Biochemist: A glycine just past a helix marks this site on a bacterial Ubiquitin Mut7-C domain-containing protein. How does our nanobody meet it?

The target: MLSFKRVRAVRVHLRGPRRETLELAGRRTVAQVLAELGIDPGTVLVIRGDELLTPDVVLGAEDEVEVRPVVSGG

The starting nanobody: QVQLVESGGGSVQPGGSLRLSCVVSGYTDSISFYGWFRQVPGKGLEWVSGISRSSGSAYYADSVKGRFTISQDNAKNTVYLQMNSLKPEDTAMYYCAARGLYSDYYGGFDYWGKGTQVTVSS

Predicted complex (target, then binder):
């Protein structure tokens, strides 16, 4: 295992009925991350710390976000 | 329950175009999101593009943005990928995928096609 260089990853915490954490390598926008996971960006909120992120925000190495469904009632 | 069948693959010269089709059958009202993925032998699966079934909003990997266009015709239960300005690095098996509307909040796609080969070479 090479230890001098670690692959940079975005850590994505899915906060649905079953909690799951995924790591995605490479730079991509919030919208791209969600679409790769099959999640319609219009159905979730993405939070980094205390900040609600818009779909166009670029995520990079060491970013950590939570993905929560929009509470719409239906 | 849901089946996806890709077609439209083939061989083309660099700079050429192909249009992939994905015909979706079965319980199609349960689908929320479509995606295209590709895989080069010996490498991992790469996401290419996605589209929301309800809103029609389309999303692209940076490697294909500006060259590929995803679209859908929900009356025909068909998803398309128009591929223009093809490069040798676009050579791969292309898979159509669909996510269920009532799926758990896992990431990922529930249904997959068997793929269609695209080869770009001179």

Structural biologist: Binder Phe33, Arg99 and Phe109 gather around that residue, target Gly38. Numbering is sequential along each chain, not an antibody scheme. All structures and outcomes here are computed, not measured.

Biochemist: Each step changes the baseline, our best binder so far. How does F33Y/Y105I/F109Y compare?

Structural biologist: It probably underperforms. Both phenylalanines beside target Gly38 gain hydroxyls, and binder Tyr105 loses the ring lying against target Gly16 and Pro69. No reliable pose emerges to show which matters.

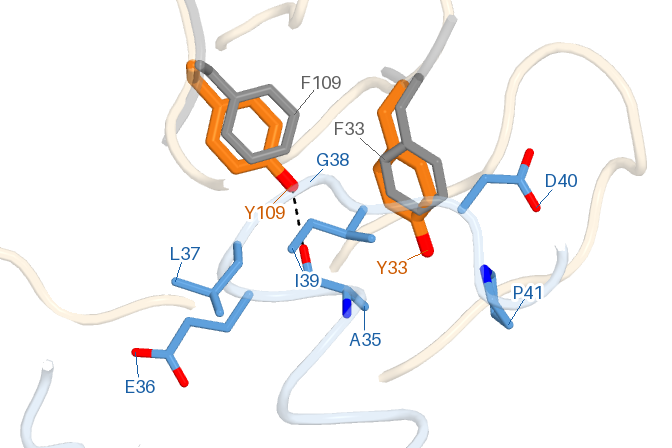
F33Y/F109Y near target Ala35 and Gly38, with old side chains gray, new ones orange and target residues blue. Each close-up shows one of several predicted models, with close polar atoms joined by dashes; a bond that most other predictions lack is treated as absent in the text.

Biochemist: Is R99Y/Y105K enhancing, neutral or detrimental?

Structural biologist: Strongly detrimental, by prediction. It replaces the arginine that hydrogen-bonds to target Gly38's backbone and puts a charge where a ring meets target Pro69. The variant's placement is uncertain.

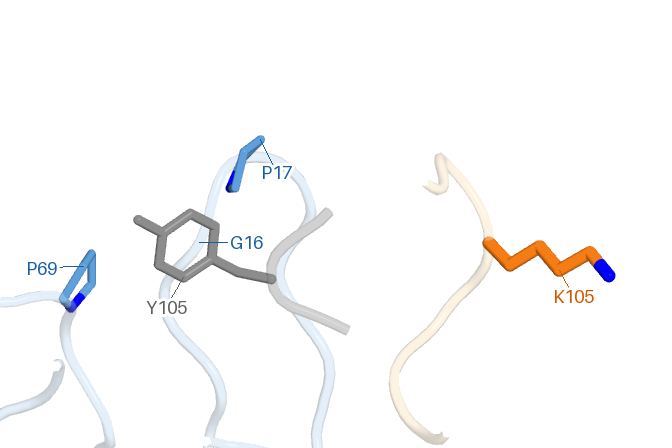
Y105K overlaid on the earlier pose, near target Gly16 and Pro69.

Biochemist: Which way does binding move with S32H/D104L?

Structural biologist: Upward, as modelled, so both changes stay. Neither old residue has a steady contact, nor does His32, while Leu104 in CDR3 only grazes target Arg18. Binder Tyr105 and Tyr106 actually lose contacts, leaving the gain unexplained.

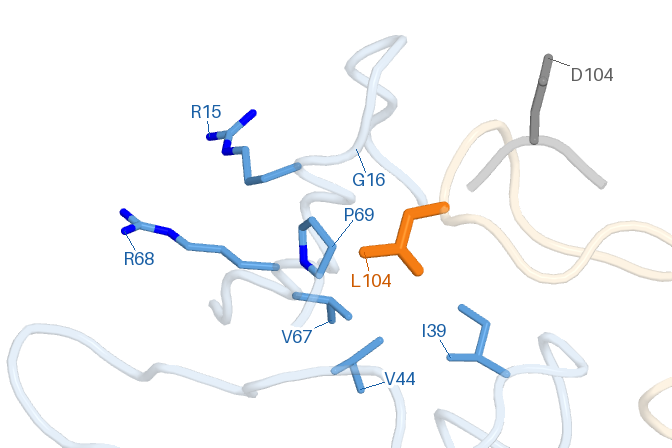
D104L near target Val44, Val67 and Pro69, with the old binder overlaid on the new pose.

Biochemist: How does R99Y/L104V fare against this baseline?

Structural biologist: It probably falls far short. Binder Arg99 now bonds to target Leu37's backbone, which tyrosine may be unable to reproduce, but Leu104 also shrinks, and the new contacts are unresolved.

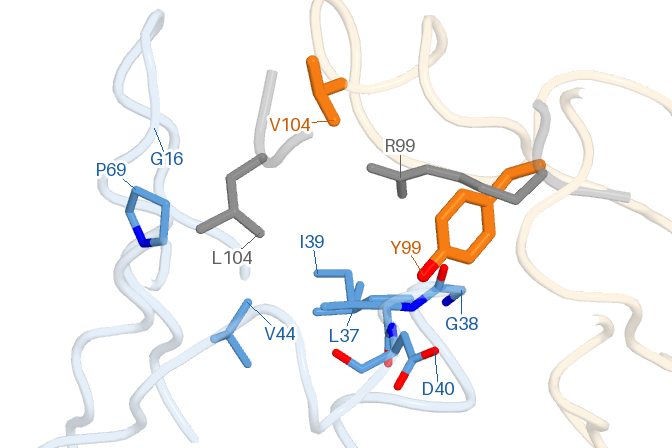
R99Y/L104V overlaid on the earlier pose, near target Leu37, Gly38 and Pro69.

Biochemist: How would you classify F33A/Y105D?

Structural biologist: Severely detrimental to predicted affinity, with no dependable pose. The binder gives up one ring against target Ala35 and Gly38 and another against target Arg18. Any attraction between aspartate and that arginine apparently cannot compensate.

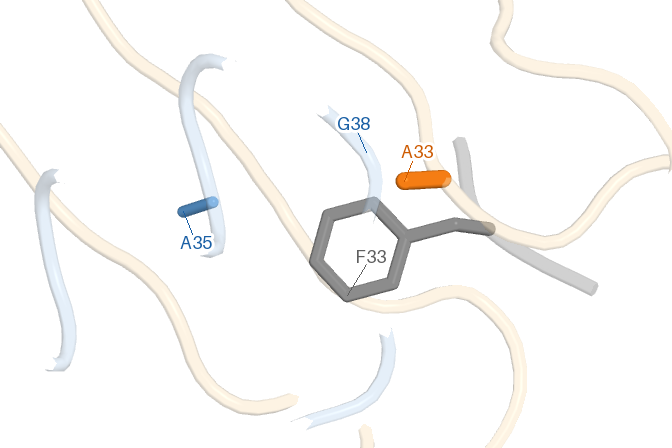
F33A beside target Ala35 and Gly38.

Biochemist: Where does Y59D/Y105L take binding?

Structural biologist: Far downward, in the prediction. Binder Tyr59 covers target Ala31, Ala35 and Pro41, a nonpolar patch likely to suit aspartate poorly. Tyr105's ring goes too, and the variant cannot be placed reliably.

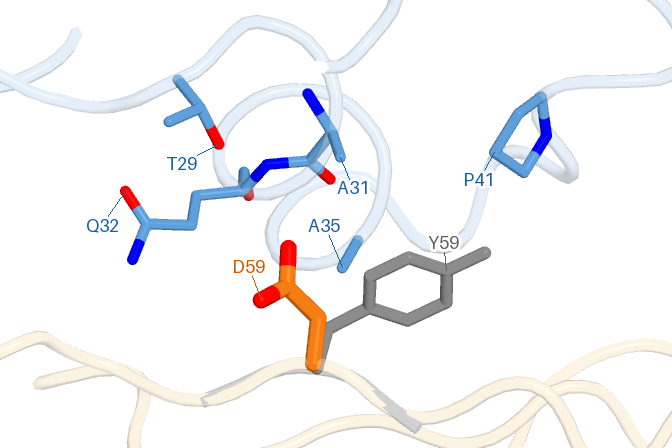
Y59D overlaid on the earlier pose, near target Ala31, Ala35 and Pro41.

Biochemist: How does G108I/F109M compare?

Structural biologist: It probably underperforms. Met109 still meets target Gly38, and binder Phe33 gains target Ile39, but Gly108's backbone hydrogen bond to target Leu37 disappears. Branched isoleucine may disfavor the required backbone shape.

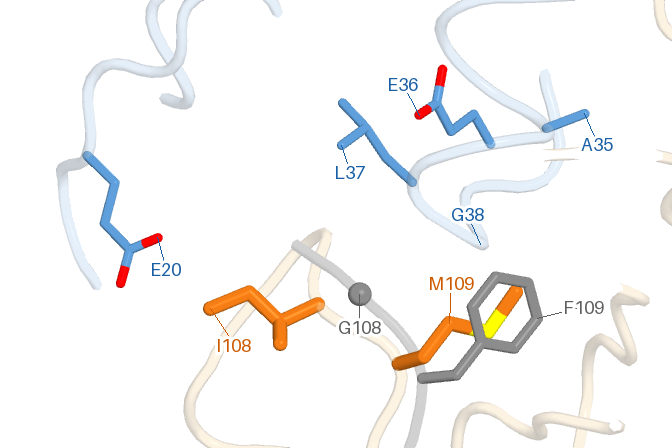
G108I/F109M beside target Leu37 and Gly38.

Biochemist: Is S52Y/G107Y enhancing or detrimental?

Structural biologist: Predicted to be very detrimental. Binder position 52 trades its hydrogen bond with target Asp40 for bonds to the target backbone, while Tyr107 lies against target Leu14, Glu20, Leu37 and Ile39. Despite the added contacts, binder Tyr59 leaves target Pro41, so the bulk may disturb the fit.

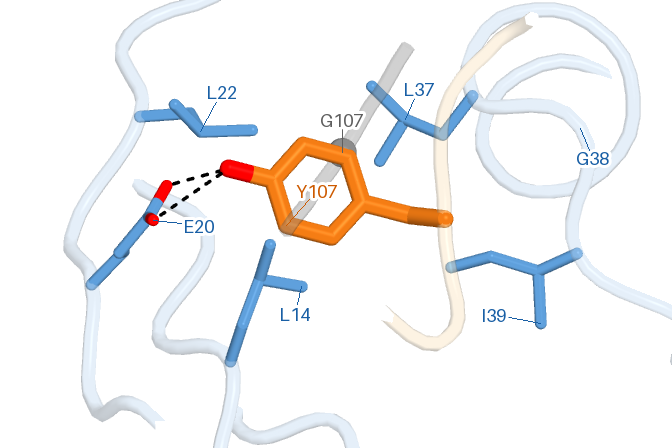
G107Y among target Leu14, Glu20, Leu37 and Ile39.

Biochemist: Which direction with S103V/F109Y?

Structural biologist: Upward in predicted binding, making a new baseline. Val103 reaches target Pro17, where serine had no steady partner. Tyr109 keeps target Gly38, adds Leu37 and hydrogen-bonds to Ala35's backbone. Either change could be responsible.

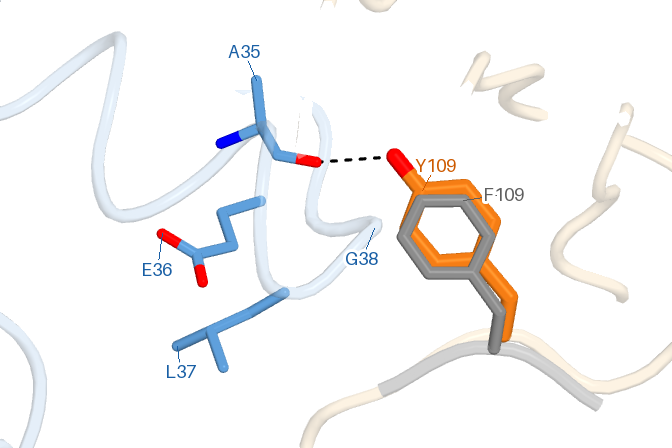
F109Y beside target Ala35, Leu37 and Gly38.

Biochemist: How does S52R/Y105S/Y109F measure up?

Structural biologist: It probably does far worse, and the pose shifts. Arg52 merely brushes target Gly38 instead of bonding to Asp40, Ser105 loses target Pro17, and Phe109 lacks the hydroxyl for target Ala35.

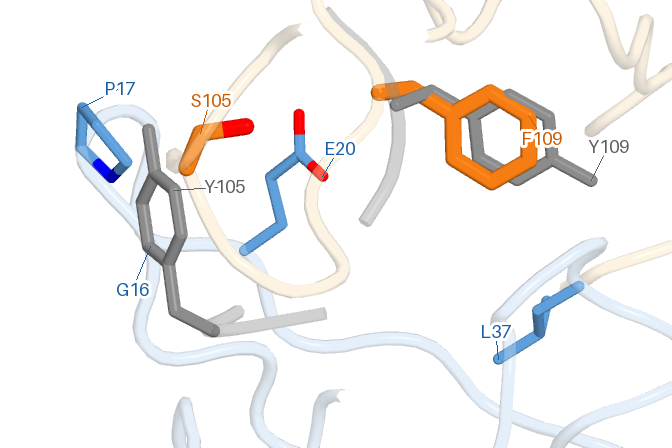
Y105S/Y109F near target Pro17 and Leu37, with the old binder overlaid on the new pose.

Biochemist: How would you class L104R/Y106D?

Structural biologist: Detrimental, as computed. In this baseline, binder Leu104 nestles against target Ile39, Val44, Val67, Arg68 and Pro69; arginine holds none of them. Asp106 approaches target Glu20, probably repelling it, and binder Gly107's bond to that glutamate is lost.

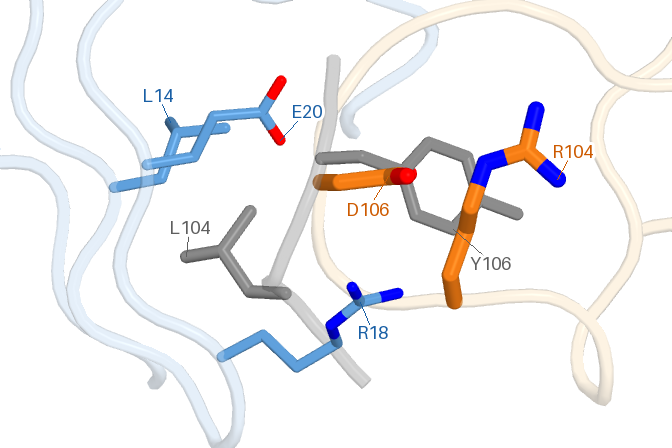
L104R/Y106D near target Leu14, Arg18 and Glu20, with the old binder overlaid on the new pose.

Biochemist: Which way with S52R/Y109W?

Structural biologist: Sharply downward in expected binding. Larger residues replace the hydrogen-bond partners of target Asp40 and Ala35. Crowding is plausible, but there is no trustworthy pose to confirm it.

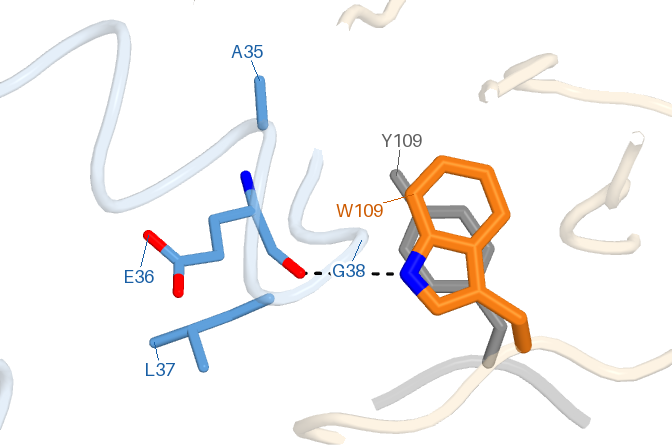
Y109W beside target Ala35, Leu37 and Gly38.

Biochemist: How does L101P/Y106L/Y109F compare?

Structural biologist: It probably outperforms the baseline, and replaces it. Where Tyr106 skimmed the surface, Leu106 settles among target Leu14, Gly16, Ile39, Val67 and Pro69, plausibly a better hydrophobic fit. Binder Tyr102 gains a bond to target Asp40's backbone, though binder positions 99 and 109 lose their hydrogen bonds. Pro101, like the leucine before it, makes no steady contact. No single change can take the credit.

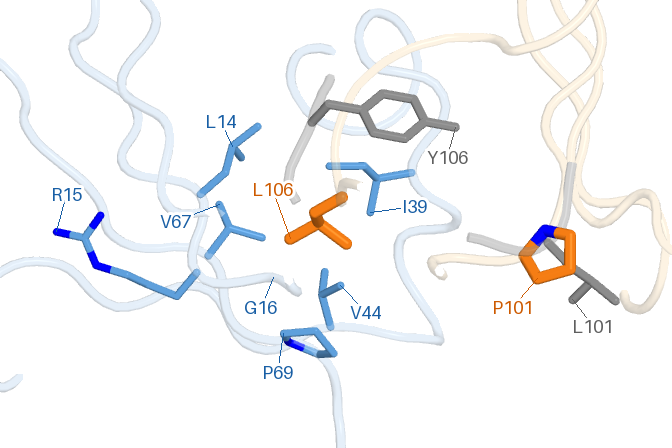
L101P/Y106L with target Leu14, Ile39, Val67 and Pro69.

Biochemist: What is the verdict on Y102S/V103I/G107W?

Structural biologist: Detrimental, by prediction. Ser102 loses tyrosine's bonds to target Asp40 and Thr43, while Ile103, like valine, only grazes target Pro17. Trp107 adds hydrophobic contacts and a bond to target Glu20, apparently too little to compensate.

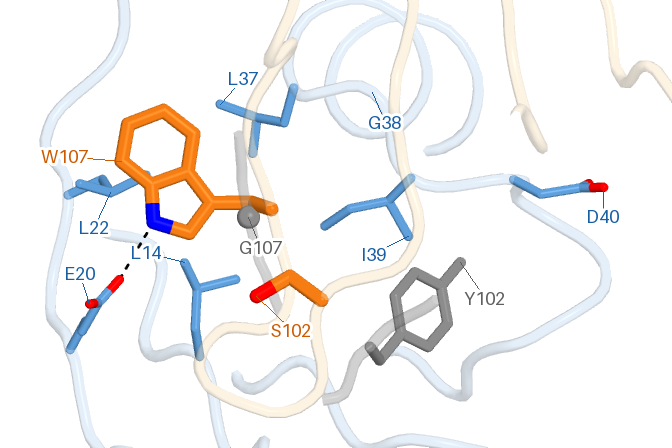
Y102S/G107W near target Leu14, Glu20 and Asp40.

Biochemist: Where does binding go with F33N/G107I?

Structural biologist: Steeply downward, as modelled, with no settled pose. Polar asparagine replaces the ring covering target Ala35, Gly38 and Asp40, and isoleucine adds bulk where glycine skims target Leu37 and Ile39. Either could hurt.

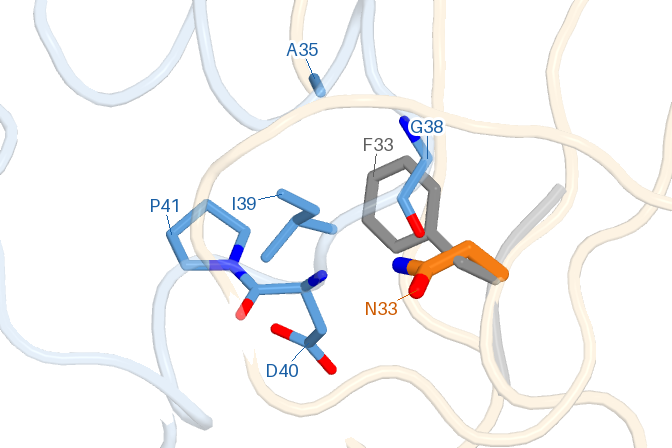
F33N overlaid on the earlier pose, near target Ala35, Gly38 and Asp40.

Biochemist: And how does Y102H/L106M/G107M compare?

Structural biologist: It probably trails by a wide margin. His102 loses target Asp40 and Thr43, and Met106 retains only target Gly16. Met107 reaches target Leu14, Leu22 and Ile39 without rescuing the design.

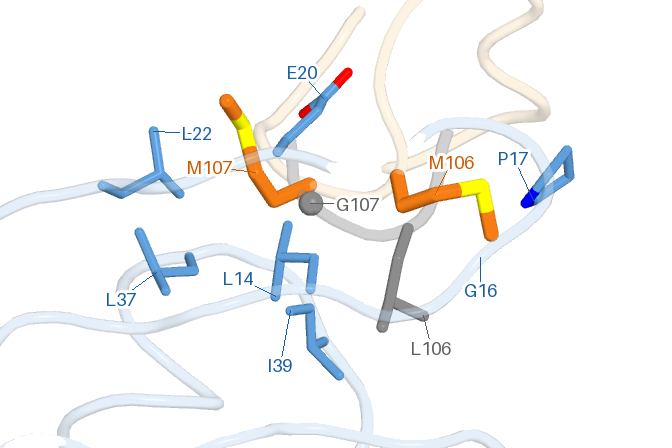
L106M/G107M near target Leu14, Gly16, Leu22 and Ile39.

Biochemist: Which design is best overall?

Structural biologist: The one carrying S32H/L101P/S103V/D104L/Y106L, with Phe109 restored. It is predicted to be far better than the start, with moderate confidence in its interface.

Its sequence: QVQLVESGGGSVQPGGSLRLSCVVSGYTDSIHFYGWFRQVPGKGLEWVSGISRSSGSAYYADSVKGRFTISQDNAKNTVYLQMNSLKPEDTAMYYCAARGPYVLYLGGFDYWGKGTQVTVSS

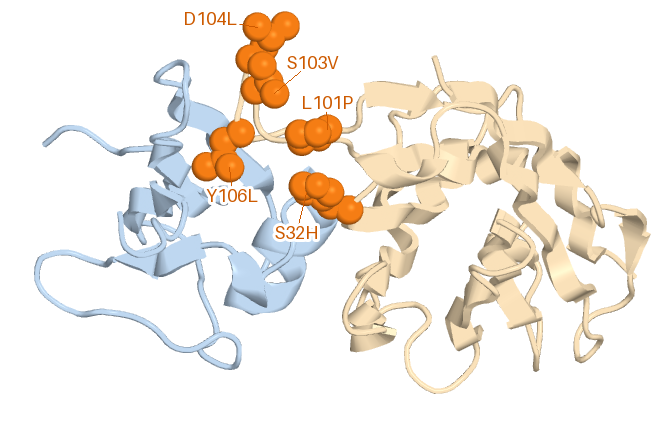
The final complex, with the target pale blue, the binder pale orange and side chains differing from the start as orange spheres.

Biochemist: So what does this target want?

Structural biologist: The predictions favor aromatic binder residues, Phe33, Trp47, Tyr59 and phenylalanine or tyrosine at 109, over the target's helix and Gly38 loop. They favor leucine at binder 106 in the hydrophobic patch around target Ile39 and Val67. Hydrogen bonds complete the interface: binder Ser52 to target Asp40, Tyr102 to target Asp40 and Thr43, Gly108 to target Leu37, and Tyr60 and Asp62 to target Gln32.

They disfavor bulk at binder 52, 107 and 108, new charges at 104 to 106, and stripping the rings from 33 or 59, though all these changes come in combinations. More contacts alone do not make a better predicted binder.